Scientist: The target is a peptidase M41 domain-containing protein from Xanthobacter.

Target sequence: MIATPAHEIPLDIRRKAVAVHEAGHALVALLHKRDVTGAALHPPHGLSGETRFAGAGELVLDLNARADRHFIEDAIVILLAGQIAEAHYWKQLAPLYIPRIDSHRTDDAEIHALRSHFALGPEQQAMFMGYCTDKASRIVLHPNAQAAIAEIATTLVDTLSIGRAALDEILARHEVAEGRLKFARHPWERRV

Starting minibinder: MDDADYRILIIKQRDEDGNTRYLLIVQIWGEGSRVFIYRLKDEETLEKVLRRVRRRMRRLARRR

All the structures and binding effects here come from prediction, with nothing measured in a laboratory.

Is replacing binder residues with Y6K and I8F an upgrade?

Colleague: No, it's a large predicted downgrade. Position 6 still only brushes the target, while Phe8 keeps the backbone hydrogen bonds to target Gly57 and Leu59. The contacts don't explain the loss.

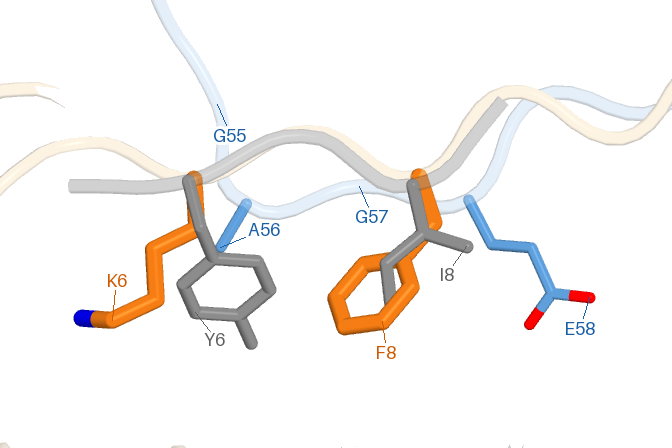
Y6K and I8F near target Gly55 to Glu58, with old side chains gray, new ones orange and target residues blue. Only one of the repeated predictions is pictured each time, with dashes for its possible hydrogen bonds; some don't hold up in repeat predictions, and the text doesn't count them.

Scientist: Should Y22L with R54N be avoided?

Colleague: Yes, predicted binding drops sharply, and the binder can't be placed reliably. Tyr22 only grazes target His117, but Arg54, on the binder's helix, forms a salt bridge with target Glu58. Neutral asparagine can't supply that charge, though either replacement could be responsible.

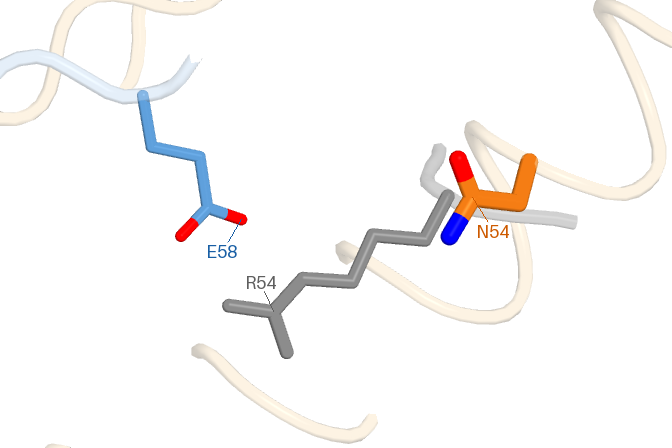
R54N beside target Glu58.

Scientist: Does S33P leave binding unchanged?

Colleague: No, predicted binding goes up, making this the incumbent, our best so far. Loop residue Ser33 gives up a hydrogen bond to target Glu50, and proline only skims that area. Its ring may stiffen the loop in a useful shape.

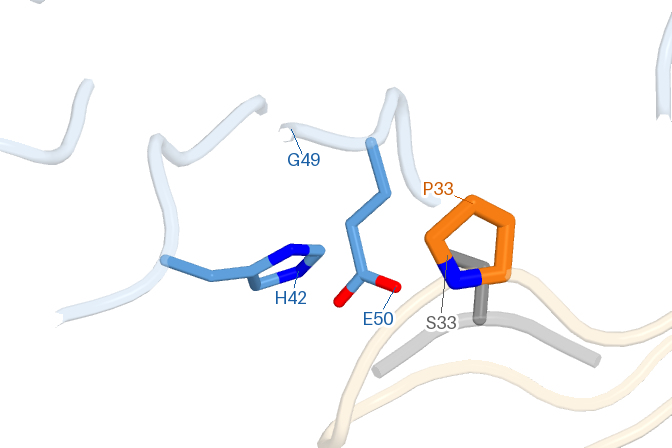
S33P near target His42, Gly49 and Glu50.

Scientist: Does A4K with G30W improve binding, or is it a liability?

Colleague: It's a severe predicted liability, leaving no dependable pose. In the incumbent, Ala4 rests against target Ala54 and Gly55, and Gly30's backbone hydrogen-bonds to target Glu50. Either loop position may lack room for a large side chain.

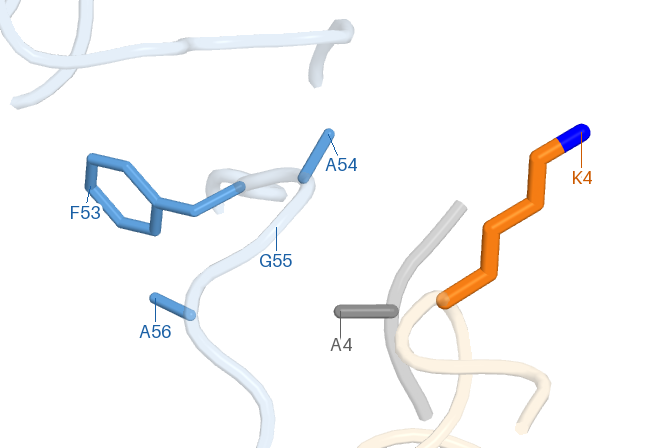
A4K near target Phe53 to Ala56.

Scientist: Is the D5Q and R21K version a better binder than the incumbent?

Colleague: Yes, it's predicted to be, and it takes over. Position 5 has no lasting target contact either way, and Lys21 loses arginine's hydrogen bond to the backbone of target His117. Binder Arg54 gains packing against target Glu58, but the cause of the improvement is unclear.

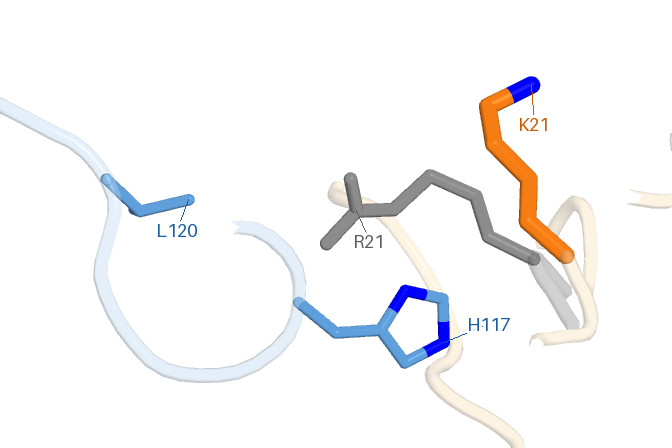
R21K near target His117 and Leu120.

Scientist: Characterise the effect of I10R.

Colleague: Unfavourable: predicted binding suffers. This first-strand position keeps its backbone bonds to target Leu59 and Leu61 and its contact with Val60, but binder Arg54 loses that new packing. Branched, nonpolar isoleucine probably suits a strand beside valine better than flexible, charged arginine.

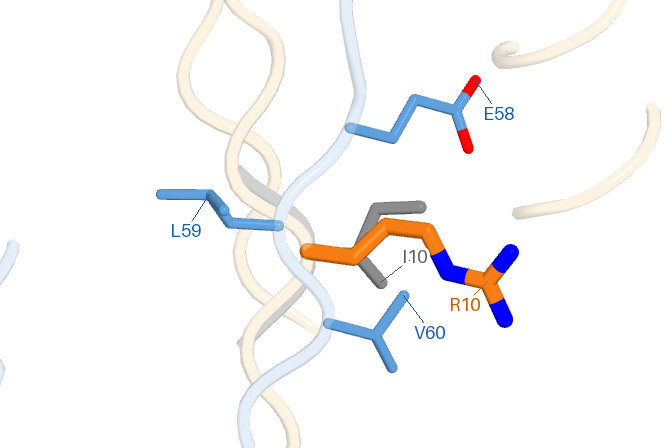
I10R beside target Glu58, Leu59 and Val60.

Scientist: Is Y22W with F36L an upgrade over the incumbent?

Colleague: Yes, it's a predicted upgrade, and both replacements carry forward. Trp22 grazes target His117 as tyrosine does, and position 36, on the third strand, stays off the target. With no contact gained, the benefit might lie within the binder's fold.

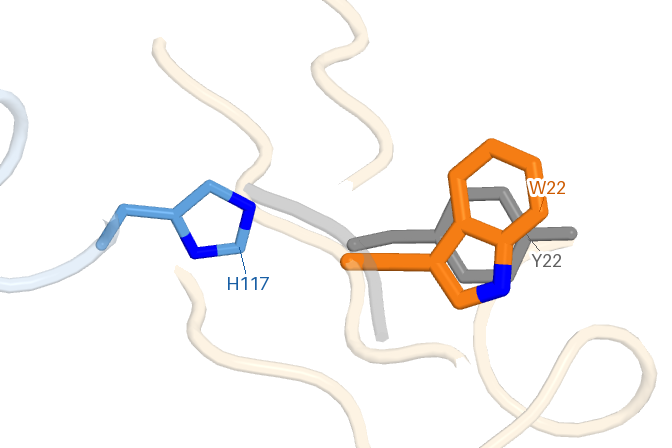
Y22W near target His117.

Scientist: Should R39Q with R54Q be avoided?

Colleague: Yes, computed binding falls steeply. Gln39 loses arginine's hydrogen bond to target Ser116, and Gln54 reduces the salt bridge with target Glu58 to a hydrogen bond. Binder Ile11 and Gln13 also lose contact with target His117. Arginine's reach and charge may matter at either site.

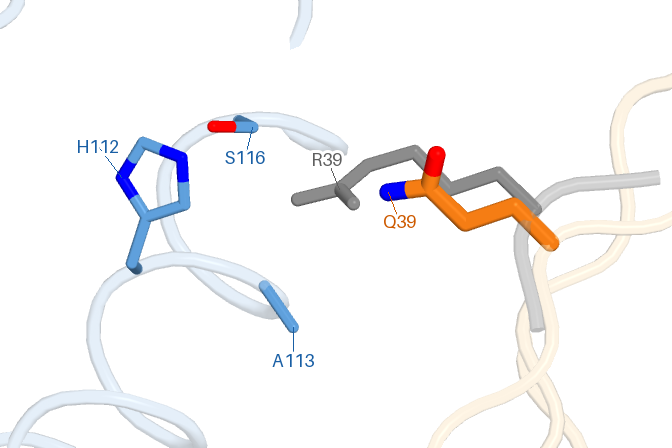
R39Q near target His112, Ala113 and Ser116.

Scientist: Does I25F leave binding unchanged?

Colleague: No, modelled binding goes down. On the second strand, Phe25 keeps isoleucine's contacts with target Glu110 and Leu114 and adds Ala113. However, binder Trp29 loses target Glu50, and binder Ile37 loses target Ala109. The larger ring may prop the sheet away from the target.

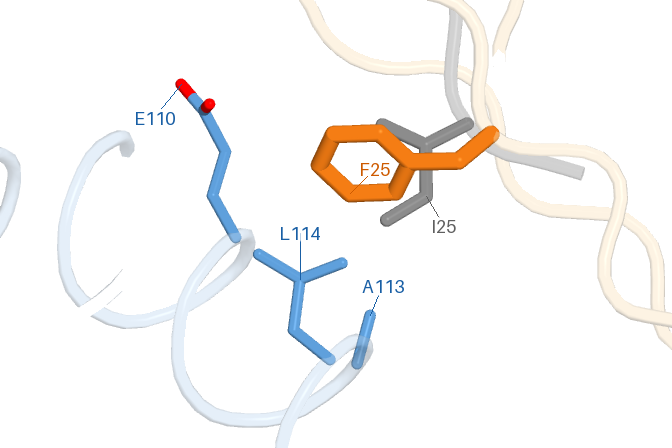
I25F against target Glu110, Ala113 and Leu114.

Scientist: Does I10R with Y38I help, or is it a liability?

Colleague: It's a major predicted liability. Arg10 again retains isoleucine's contacts, while binder Met1 slips off target Thr37 and Ala54. Position 38 makes no stable target contact, but I10R alone costs less, so Tyr38 may support the fold.

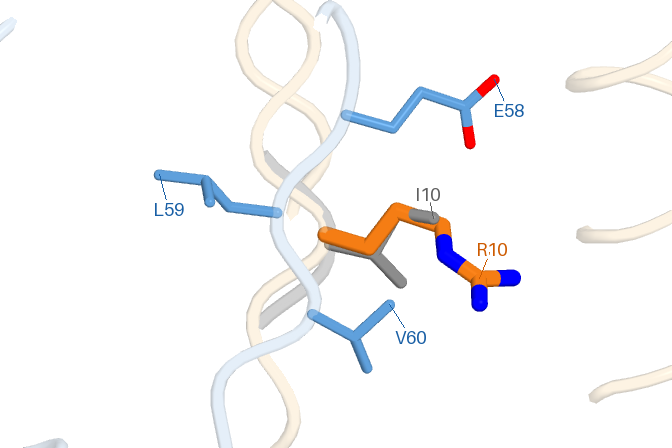
I10R alongside target Glu58, Leu59 and Val60.

Scientist: Is the L9Q version a better binder?

Colleague: No, it's predicted to be poorer. Gln9 still lies against target Leu59, but a polar amide probably partners that greasy side chain less well than leucine does.

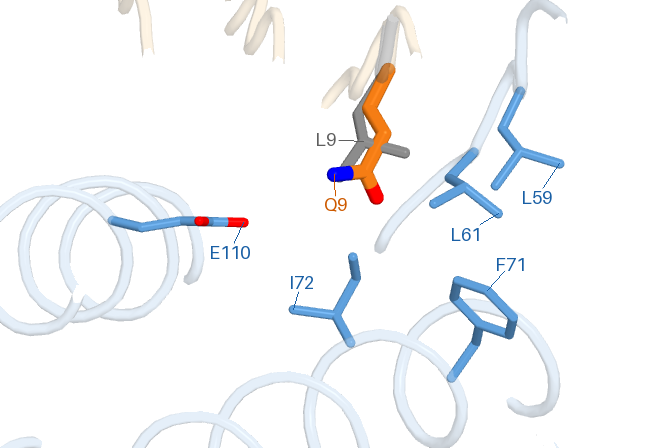
L9Q with target Leu59, Leu61, Phe71, Ile72 and Glu110.

Scientist: Characterise the effect of M1F with V35Y.

Colleague: Strongly unfavourable in the predictions. Phe1 loses methionine's contacts with target Thr37 and Ala54. Tyr35 still meets target Thr106, but may be too bulky for valine's place against that helix. Their effects can't be separated here.

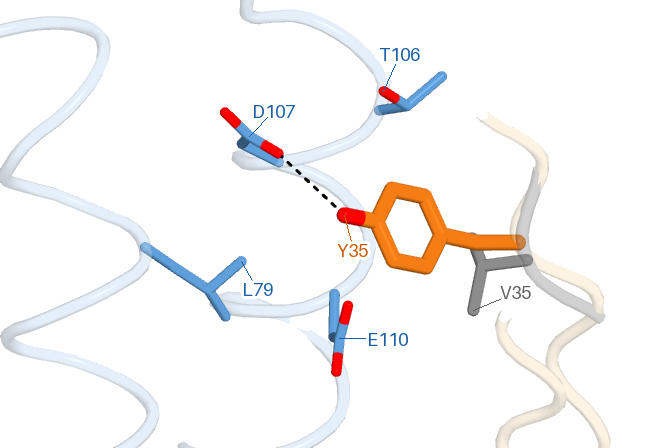
V35Y near target Leu79, Thr106, Asp107 and Glu110.

Scientist: Is M1L with R14Y an upgrade?

Colleague: No, it's a predicted sideways move, so the incumbent stays. Tyr14 sits more firmly against target Asn64 than arginine does, while Leu1 loses methionine's contacts and binder Arg39 loses its bond to target Ser116. Either those contacts matter little or the changes cancel.

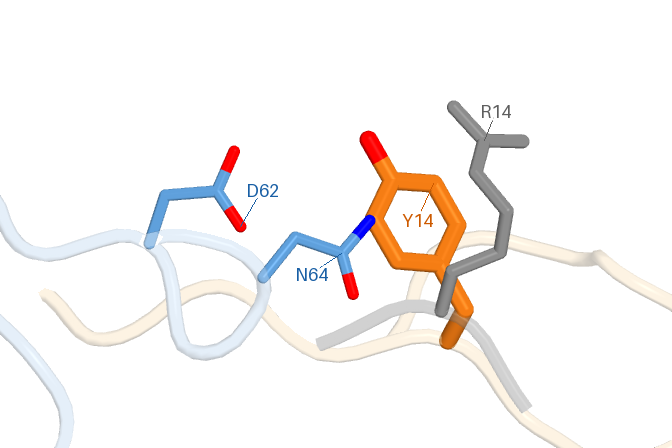
R14Y near target Asp62 and Asn64.

Scientist: Should W29N with R54Y be avoided?

Colleague: Yes, predicted binding plunges, with no trustworthy pose. Asparagine lacks the broad ring that Trp29 lays against target Glu50 and Phe53, and tyrosine lacks Arg54's charge for target Glu58. Either loss could matter.

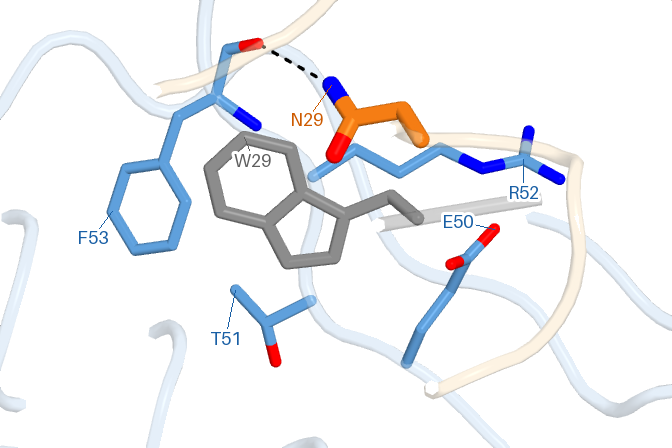
W29N near target Glu50 to Phe53.

Scientist: Does R14W with I25Y leave binding unchanged?

Colleague: No, predicted binding goes far down, and the binder's placement becomes uncertain. Arg14 has only slight contact with target Asn64, whereas Ile25 nestles against target Glu110 and Leu114. Given the I25F result, I suspect crowding at 25, though Trp14 may contribute.

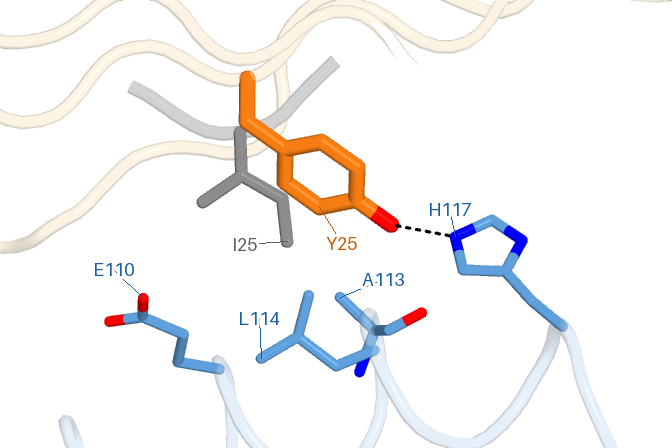
I25Y near target Glu110, Ala113, Leu114 and His117.

Scientist: Does K12E improve binding, or is it a liability?

Colleague: It's a heavy predicted liability, and no convincing complex emerges. Lys12 bonds through its backbone to target Leu61 and Leu63 and lies against Asp62. Glutamate would put like charges side by side, plausibly disrupting the strand pairing.

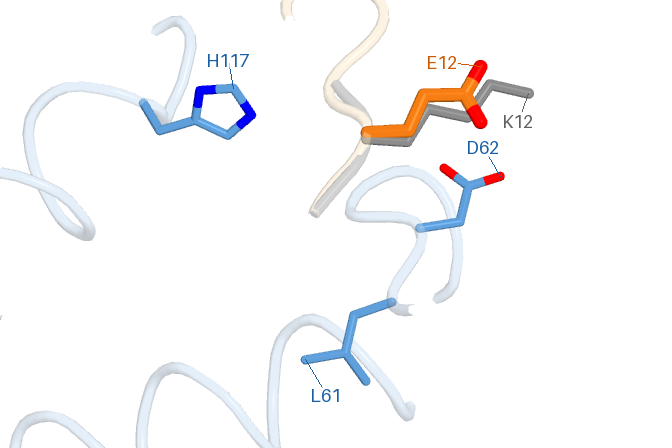
K12E laid onto the incumbent's pose, near target Leu61, Asp62 and His117.

Scientist: Is the D3S and K12T version a better binder?

Colleague: No, it's modelled as poorer. Thr12 keeps the backbone bonds but no longer reaches target Asp62. Ser3 loses aspartate's salt bridge to target Arg52 and hydrogen bond to Thr37, and neighbouring binder Met1 and Ala4 lose contacts too. Either replacement could account for the decline.

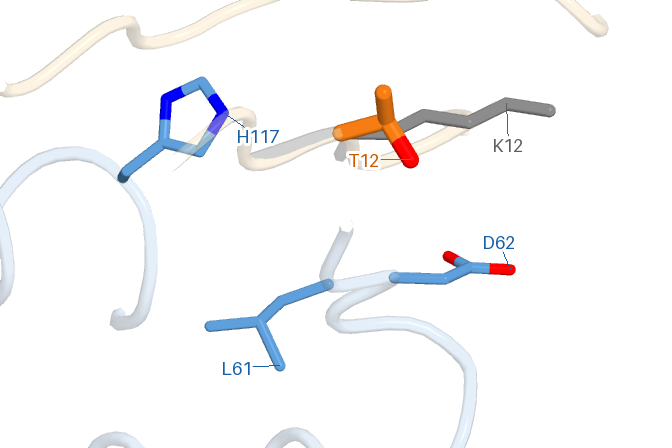
K12T near target Leu61, Asp62 and His117.

Scientist: Which design is best overall?

Colleague: The one carrying S33P, D5Q, R21K, Y22W and F36L. It has a confidently modelled interface and is predicted to bind far better than the start.

Final sequence: MDDAQYRILIIKQRDEDGNTKWLLIVQIWGEGPRVLIYRLKDEETLEKVLRRVRRRMRRLARRR

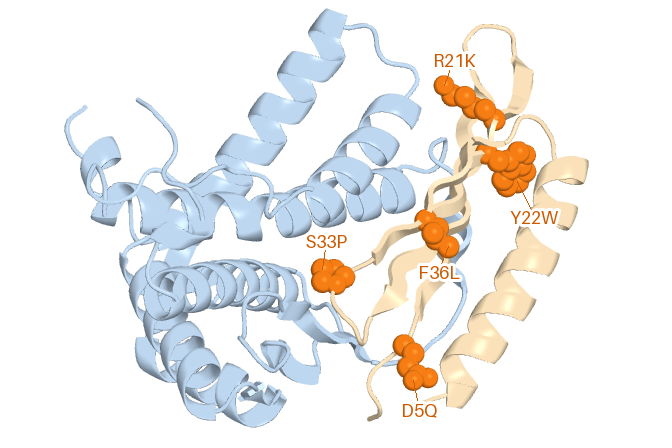
The final complex, with the target pale blue, the binder pale orange and side chains that differ from the start as orange spheres.

Scientist: What does this target want from a binder?

Colleague: The predictions favour a strand whose positions 8, 10 and 12 pair through the backbone with the target from Gly57 to Leu63. It should carry nonpolar Leu9, Ile10 and Ile11, with positive Lys12 beside target Asp62. Aliphatic binder residues Leu23, Ile25, Val35 and Ile37 cover the target's helical face from Thr106 to His117.

With less certainty, since their replacements come in pairs, the predictions favour keeping binder Trp29 against target Phe53, Arg54 opposite target Glu58, and Asp3 opposite target Arg52. The gains come at the margins or off the interface, including proline at 33.

Avoid glutamate at 12, glutamine at 9, arginine at 10 and aromatic rings at 25, and be wary of bulk at 4, 30 and 35.